# Shaping a minibinder against a DUF86 protein

A tyrosine sits on one of the helices of our target, a DUF86 domain-containing protein from Microbacteriaceae. Alanine, methionine and isoleucine extend this nonpolar patch, and several acidic side chains lie around it. The binder is a 65-residue minibinder with two helices.

Target sequence: MTHEFDRTDALLADIRDLVRHANLITARGREVFFDRADRTQQLAAKAIVIDLQAAVERLPEGYRDRHPEVAWAELQAMRNYLANDYANTDYQIVWNTLVTDFPRLLVQLGIA

Starting binder: DDFDDLTEEERIALARVYADDLDNRIELYRELVRNPGRDGHPEGIELVLFLIRITAERYRRLVSQ

The predicted pose of the binder on its target:
Amino acid sequence: MTHEFDRTDALLADIRDLVRHANLITARGREVFFDRADRTQQLAAKAIVIDLQAAVERLPEGYRDRHPEVAWAELQAMRNYLANDYANTDYQIVWNTLVTDFPRLLVQLGIA
Amino acid sequence: DDFDDLTEEERIALARVYADDLDNRIELYRELVRNPGRDGHPEGIELVLFLIRITAERYRRLVSQ
């Protein structure tokens, strides 16, 4: 039995679970997400994006090649942006990732 | 990267995905410019422009084959 099969399924399950938690954040609404007195949702969303890219990076290259519709390089660029301590994070970008990019990613991967 | 095995229908569908990605990134750019954050961070703007550029390049590769 191939190690790749077991690893890929587990990684896809991790990605689905991360997006499910992101949906809890977006379901609370834009006003809660941008509350300047309570940045909890923003910090959690940032961690989710970083963790999701970590799971994506572990997917085998053959798997990613079969999904050219997925914006793989863009996810990596987003993670690099969020991990960089040289700049304040623009959370409108993080919000857009959660609201637009993540649901589409699940559909593209067939795990919605 | 590997567009060689796509049918014509698959190529059209993929081009629409890339065009939709570009539209979404352009709208994000407009939102950042229209409603700058507390400090108006140039790094966020540069990220979104970079995302637009790499999607546009992928689109060009797809349609040039």
């Amino acid at each position: 039995m191939t190690h790749e099969f077991d690893r890929t399924d587990a990684l896809l399950a991790d990605i689905r679970d991360l997006v499910r938690h992101a949906n809890l954040i977006t379901a609370r609404g834009r006003e809660v997400f941008f509350d300047r007195a309570d940045r909890t949702q923003q910090l959690a969303a940032k961690a989710i994006v970083i963790d999701l890219q970590a799971a994506v990076e572990r997917l085998p290259e053959g798997y990613r090649d079969r999904h050219p519709e997925v914006a793989w390089a863009e996810l990596q660029a987003m993670r690099n942006y969020l991990a960089n301590d040289y700049a304040n994070t623009d959370y409108q970008i993080v919000w857009n990732t959660l609201v637009t990019d993540f649901p589409r990613l699940l559909v593209q991967l067939g795990i919605a | 990267d590997d567009f060689d095995d796509l049918t014509e229908e698959e190529r059209i569908a993929l081009a629409r995905v890339y065009a939709d990605d570009l539209d979404n990134r352009i709208e994000l750019y407009r939102e950042l410019v229209r409603n700058p954050g507390r400090d108006g961070h140039p790094e966020g703007i540069e990220l979104v422009l970079f995302l637009i550029r790499i999607t546009a390049e992928r689109y060009r590769r797809l349609v040039s084959q």

Every structure and outcome here is a computed prediction, not a laboratory measurement.

Initially, the binder's first helix forms salt bridges with target Arg104 and Asp101, while its second lies against target Glu74, Ala77, Met78 and Tyr81. Each trial mutates the running best, beginning with this design. Mutated positions always belong to the binder.

## Trial 1: Glu8 to Pro, His41 to Pro

This variant is predicted to bind far worse, with no reliable placement on the target. His41 rests against target Asn88, whereas Glu8 has no stable contact. Both are helical, and proline lacks the backbone hydrogen that helices use, so distortion is a plausible cause.

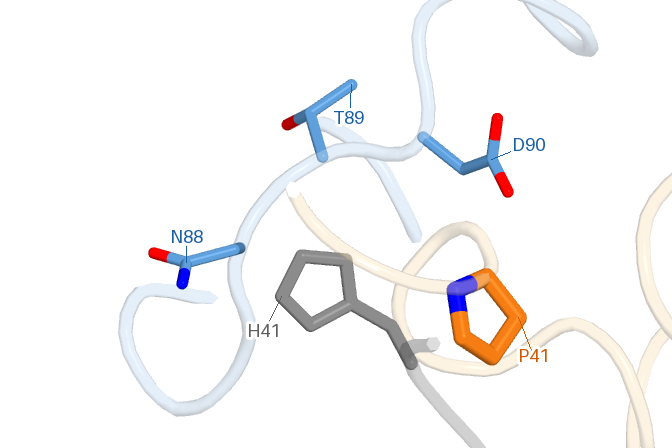
His41 to Pro overlaid on the earlier pose near target Asn88, with the old side chain gray, the new one orange and target residues blue. In every panel, a dashed line is a polar contact in that particular model; only those that persist from model to model count as bonds in the text.

## Trial 2: Val17 to Asp, Asp39 to Glu

Relative to the running best, this pair greatly weakens the predicted association. Val17, in the first helix, touches target Glu69, which an aspartate might repel. Loop residue 39 has no lasting contact to lose.

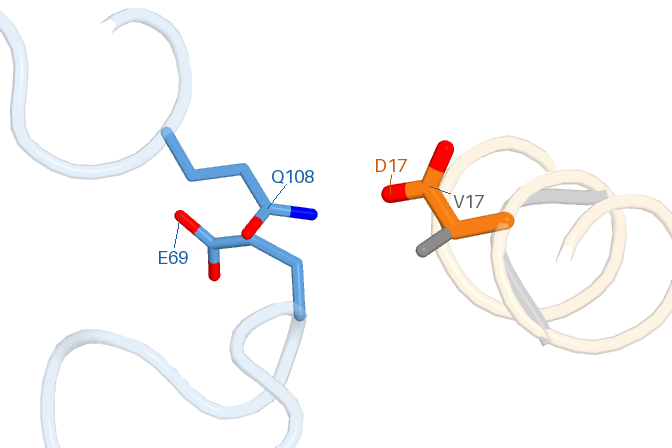
Val17 to Asp overlaid on the earlier pose near target Glu69.

## Trial 3: Asp21 to Tyr, Arg25 to Lys, Leu32 to Ile, Arg61 to Lys

I'd call this set a heavy loser for predicted binding. Tyrosine gives up the charge that pairs Asp21 with target Arg104, and adds bulk. The other mutations are conservative, although Arg25 pairs with target Asp101 and Leu32 touches target Gln92 and Ile93.

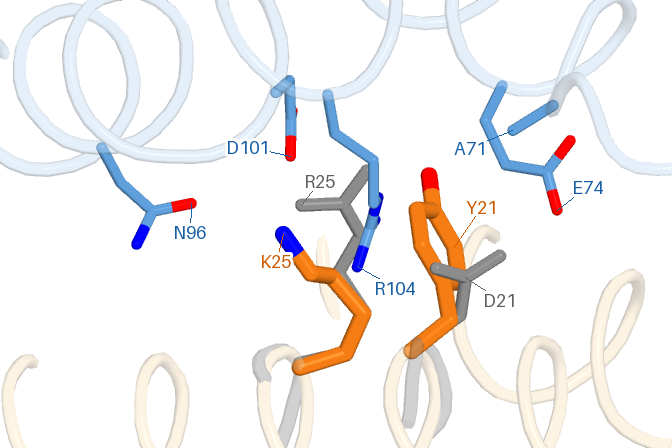
Arg25 to Lys and Asp21 to Tyr overlaid on the earlier pose near target Asp101 and Arg104.

## Trial 4: Asp21 to Phe, Arg25 to Pro, Leu28 to Phe, Phe50 to Lys

The variant is expected to bind far worse. It removes the first helix's charged partners for target Arg104 and Asp101, enlarges the side chain against target Ile93, and puts a charge beside target Ala77. Any of these could be responsible.

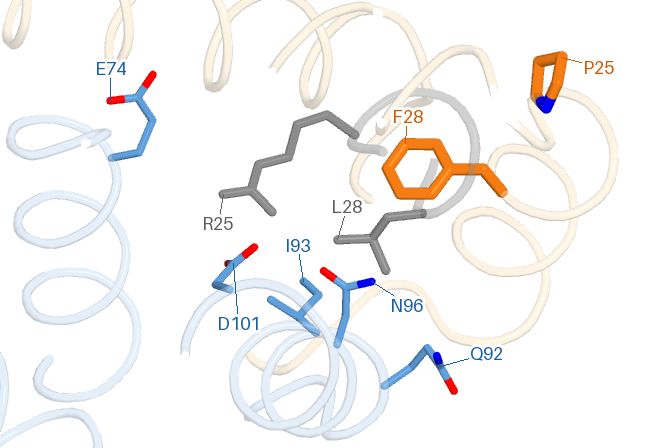
Arg25 to Pro and Leu28 to Phe overlaid on the earlier pose near target Asp101 and Ile93.

## Trial 5: Val17 to Lys, Tyr18 to Ile, His41 to Asn

These mutations sharply weaken the modelled association. Lysine might seem to suit target Glu69, but isoleucine cannot reproduce Tyr18's hydrogen bond to the backbone of target Pro68, and asparagine alters the contact with target Asn88.

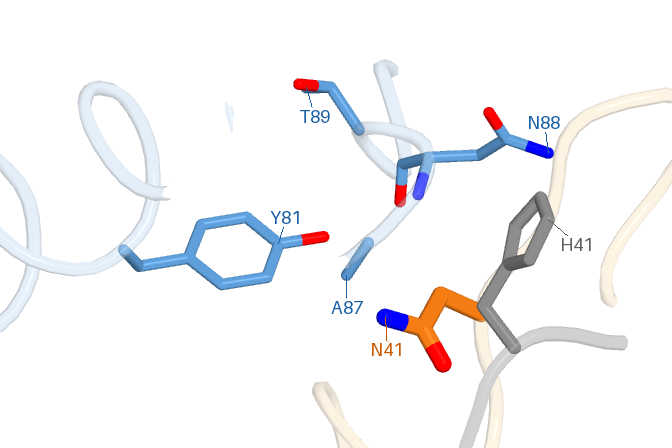
His41 to Asn overlaid on the earlier pose near target Asn88.

## Trial 6: Val17 to Ala, Leu47 to Phe, Leu51 to Gly, Thr55 to Asp

For predicted binding, this combination loses by a wide margin. Leu47 fills the target's nonpolar patch, where a ring may not fit. Along the same helix, glycine strips away packing against target Glu74, and aspartate replaces a hydrogen bond to it with likely repulsion.

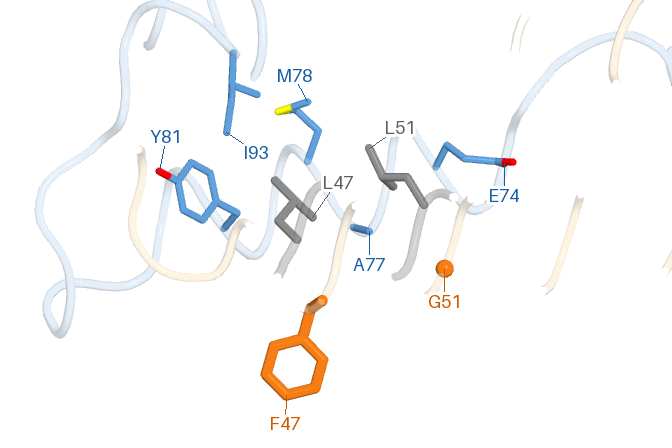
Leu47 to Phe and Leu51 to Gly overlaid on the earlier pose near target Met78 and Glu74.

## Trial 7: Val33 to Leu, His41 to Lys, Leu47 to Pro, Ser64 to Ala

This variant is predicted to bind far worse and, like those before it, finds no dependable pose. Proline probably disrupts the second helix where it meets target Met78 and Tyr81, though losing His41 may contribute. Positions 33 and 64 have no stable target contacts.

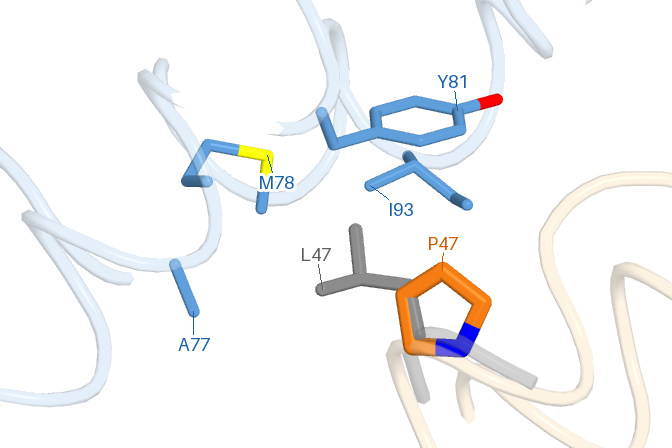
Leu47 to Pro overlaid on the earlier pose near target Met78 and Tyr81.

## Trial 8: Asp21 to Thr, Leu51 to Phe

Relative to the running best, this pair strengthens the predicted association, and both are carried forward. Phe51 keeps leucine's contact with target Glu74 and also reaches Met78, whose flexible, sulfur-containing side chain suits an aromatic ring. Thr21 holds target Arg104 through a hydrogen bond instead of a salt bridge.

The first helix's contacts also shift. Binder Val17 trades target Glu69 for Arg104, binder Asn24 gains a hydrogen bond to target Asn96, and binder Tyr18 loses its bond to the target backbone.

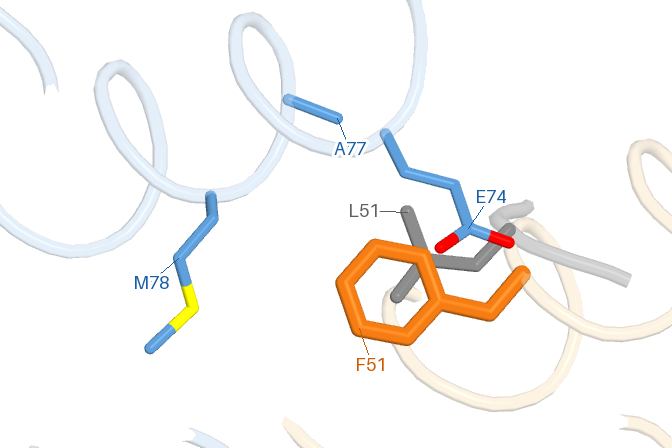
Leu51 to Phe near target Glu74 and Met78.

## Trial 9: Leu6 to Arg, Arg25 to Lys, Asn35 to Arg, Asp39 to Pro

I'd call this set a winner for predicted binding, and it becomes the running best. Two loop positions that made little or no contact now form salt bridges: Arg6 with target Glu69, and Arg35 with target Asp90. Lys25 retains target Asp101 but exchanges arginine's bridge to target Glu74 for a hydrogen bond to target Asn96. Pro39 makes no steady contact. Matching the acidic rim likely helps, although no mutation is tested alone.

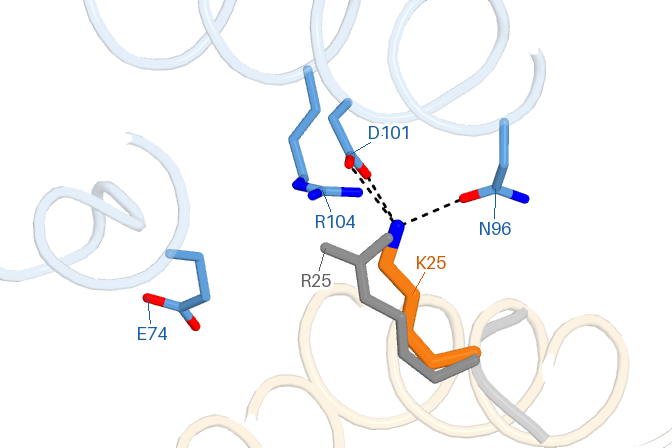
Arg25 to Lys near target Glu74, Asn96 and Asp101.

## Trial 10: Val17 to Thr, Glu57 to Asp

The variant is expected to bind far worse, with no convincing pose. Threonine resembles valine in shape but brings a hydroxyl to the contact with target Arg104. Glu57 has no stable target contact, though aspartate is less favorable in helices. The contacts do not explain so large a loss.

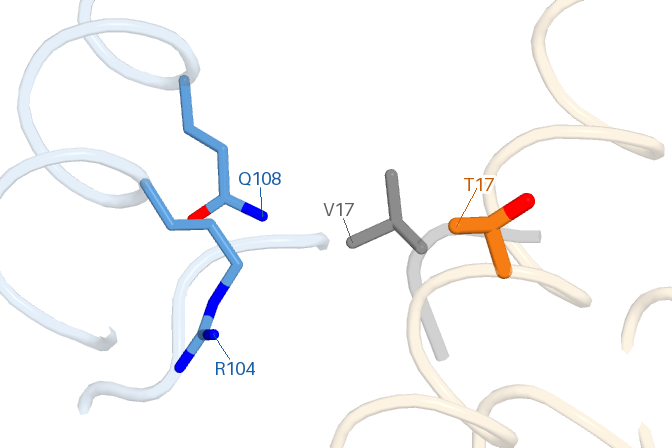
Val17 to Thr overlaid on the earlier pose near target Arg104.

## Trial 11: Thr21 to Tyr, Leu28 to Phe, Glu43 to Gln, Leu47 to Ala

These mutations greatly weaken the computed association. Rings may crowd the first helix against target Arg104 and Ile93. In the second, alanine probably leaves a gap over target Met78 and Tyr81, and glutamine neutralizes another neighbor of that tyrosine.

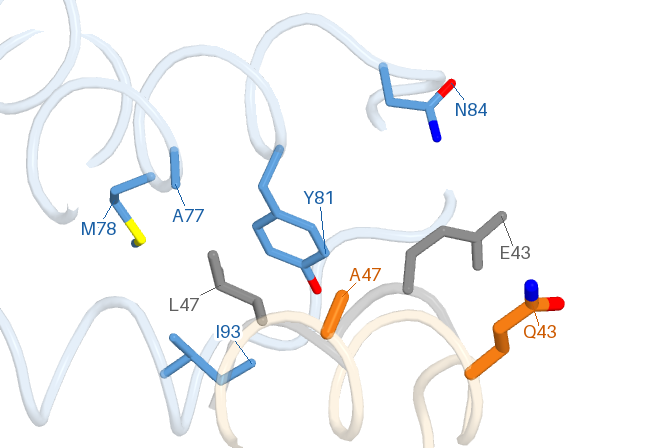
Leu47 to Ala and Glu43 to Gln overlaid on the earlier pose near target Met78 and Tyr81.

## Trial 12: Asp2 to Asn, Tyr18 to Phe, Thr21 to Asp

This trio is about neutral for predicted binding and is not kept. Asp21 regains its salt bridge with target Arg104 but sits near the like charges of target Glu74 and Asp101, so the effects may cancel. Asn2 and Phe18 only graze target Pro68 and Glu69, respectively. The result hints that Phe51 mattered more than Thr21 in trial 8.

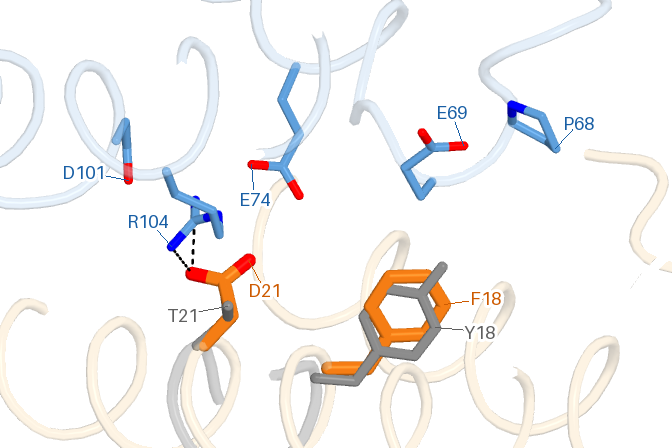
Thr21 to Asp and Tyr18 to Phe near target Arg104 and Glu69.

## Trial 13: Leu14 to Glu, Arg35 to Glu, Ile54 to Phe, Thr55 to Ser

This variant is predicted to bind far worse. Glu14 brings an acid toward target Glu69, and Glu35 reverses the charge that paired with target Asp90. Repulsion is a reasonable inference, though the changes at 54 and 55, beside target Glu74, may also count.

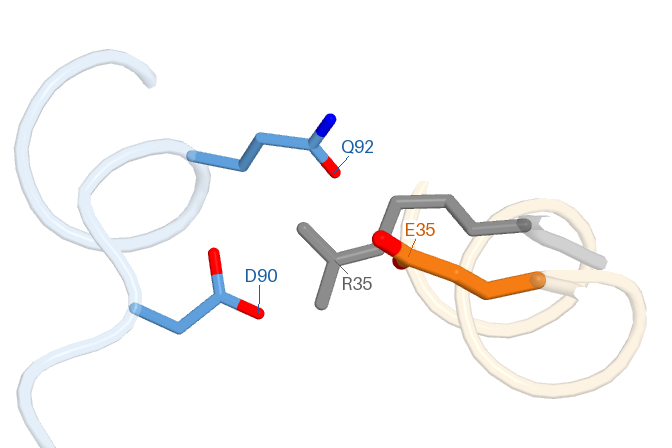
Arg35 to Glu overlaid on the earlier pose near target Asp90.

## Trial 14: Leu14 to Lys, Tyr18 to Met, Lys25 to Glu, Leu28 to Thr

Relative to the running best, the predicted association weakens severely. Glu25 would face target Asp101 with a like charge, and threonine offers less surface than leucine to target Gln92, Ile93 and Asn96. Any attraction between Lys14 and target Glu69 fails to compensate.

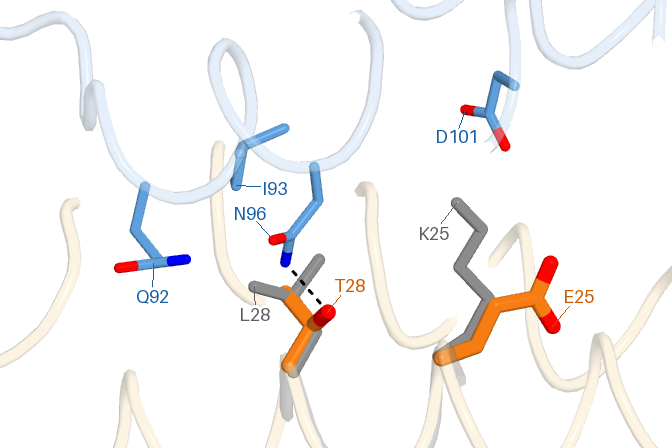
Leu28 to Thr and Lys25 to Glu near target Ile93 and Asp101.

## Trial 15: Gly44 to Ala, Ile54 to Gly, Leu62 to Val

I'd call these second-helix mutations a predicted winner, and all are carried forward. Alanine's methyl group rests on target Tyr81, which glycine only brushed. Gly54 gives up most contact with target Glu74, and Val62 stays clear of the target.

Elsewhere, binder Leu47 reaches target Ile93, binder Arg58 meets target Ala71, and binder Tyr18 hydrogen-bonds to the backbone of target Glu69. Removing bulk at 54 may let the helix settle, but the contributions cannot be separated.

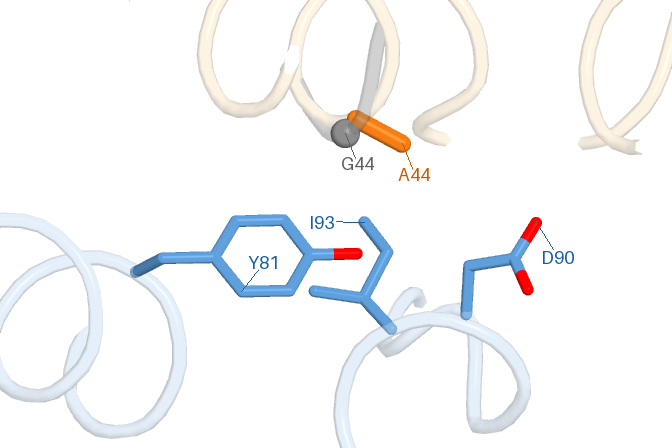
Gly44 to Ala near target Tyr81 and Ile93.

## Trial 16: Ile45 to Leu, Gln65 to Asn

The variant is expected to bind about as well and is set aside. Neither the second-helix position nor the terminal one engages the target, before or after.

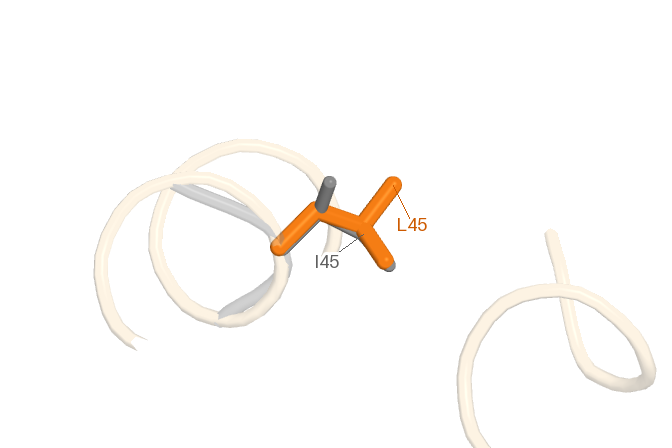
Ile45 to Leu, with no target residue close enough to draw.

## Trial 17: Leu22 to Ile, Pro36 to Gly

This pair leaves the modelled association essentially unchanged and is not kept. Neither position, in the first helix and the following loop, has a steady target contact. Binder Phe51 does lose touch with target Met78, a caution against giving that contact too much weight.

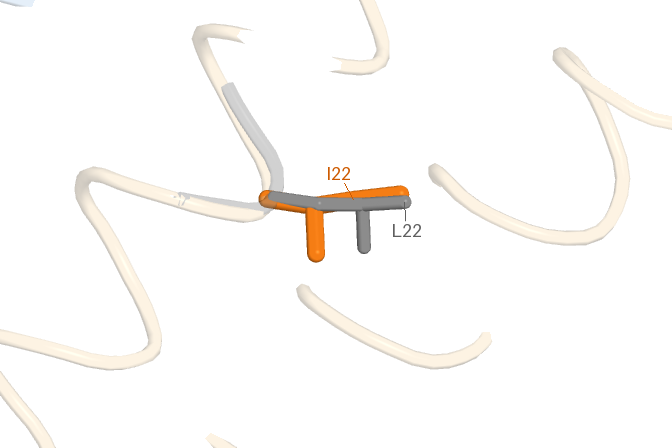
Leu22 to Ile, with no target residue close enough to draw.

## Trial 18: Val17 to Thr, Thr21 to Tyr, Leu32 to Tyr, Arg58 to Ile

For predicted binding, this set is a heavy loser. Isoleucine cannot maintain Arg58's salt bridge with target Glu74, and the tyrosines add bulk beside target Arg104 and Ile93. Thr17 and Tyr21 also appear in earlier losses, so blame remains uncertain.

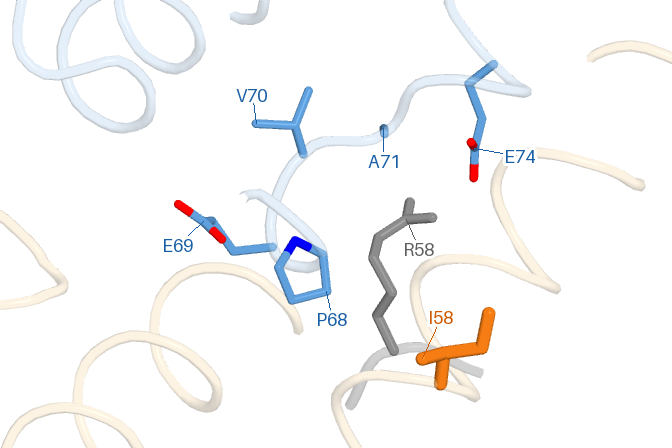
Arg58 to Ile overlaid on the earlier pose near target Ala71 and Glu74.

## Trial 19: Leu32 to Phe, Arg35 to Leu, Phe51 to His

This variant is predicted to bind far worse, without a trustworthy pose. Leu35 cannot pair with target Asp90, Phe32 may crowd target Ile93, and histidine offers target Met78 a smaller, more polar ring.

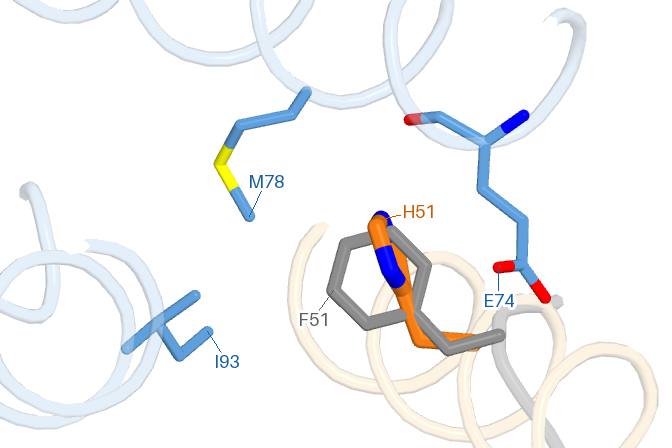
Phe51 to His near target Glu74 and Met78.

## The final design

The best design comes from trial 15 and retains the mutations of trials 8 and 9. Its modelled interface is confident, and it is predicted to bind far better than the starting design.

Final binder: DDFDDRTEEERIALARVYADTLDNKIELYRELVRRPGRPGHPEAIELVLFFIRGTAERYRRVVSQ

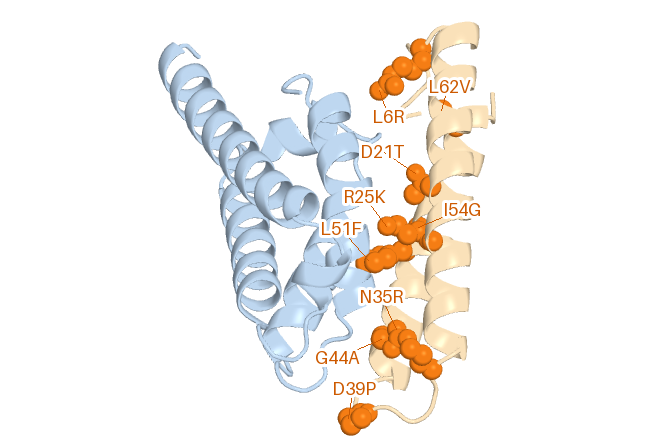
The final complex, with the target pale blue, the binder pale orange and side chains that differ from the start as orange spheres.

## What this target wants

The predictions favor nonpolar binder side chains over target Ala77, Met78, Tyr81 and Ile93: Ala44, Leu47, Val48, Phe50 and Phe51, flanked by Leu28 and Leu32. Position 54 can be as small as glycine.

Around that core, they favor positive charges at binder positions 6, 25, 35 and 58, facing target Glu69, Asp101, Asp90 and Glu74, respectively. Target Arg104 is best met by binder Val17 and a small polar residue at 21, either threonine or aspartate. Binder Tyr18 and Asn24 add hydrogen bonds.

Because mutations always come in groups, the warnings are inferences. The predictions argue against prolines within the helices, acids facing the target's acids, aromatic rings at binder positions 21, 28 and 32, and replacing binder Val17 or Leu47.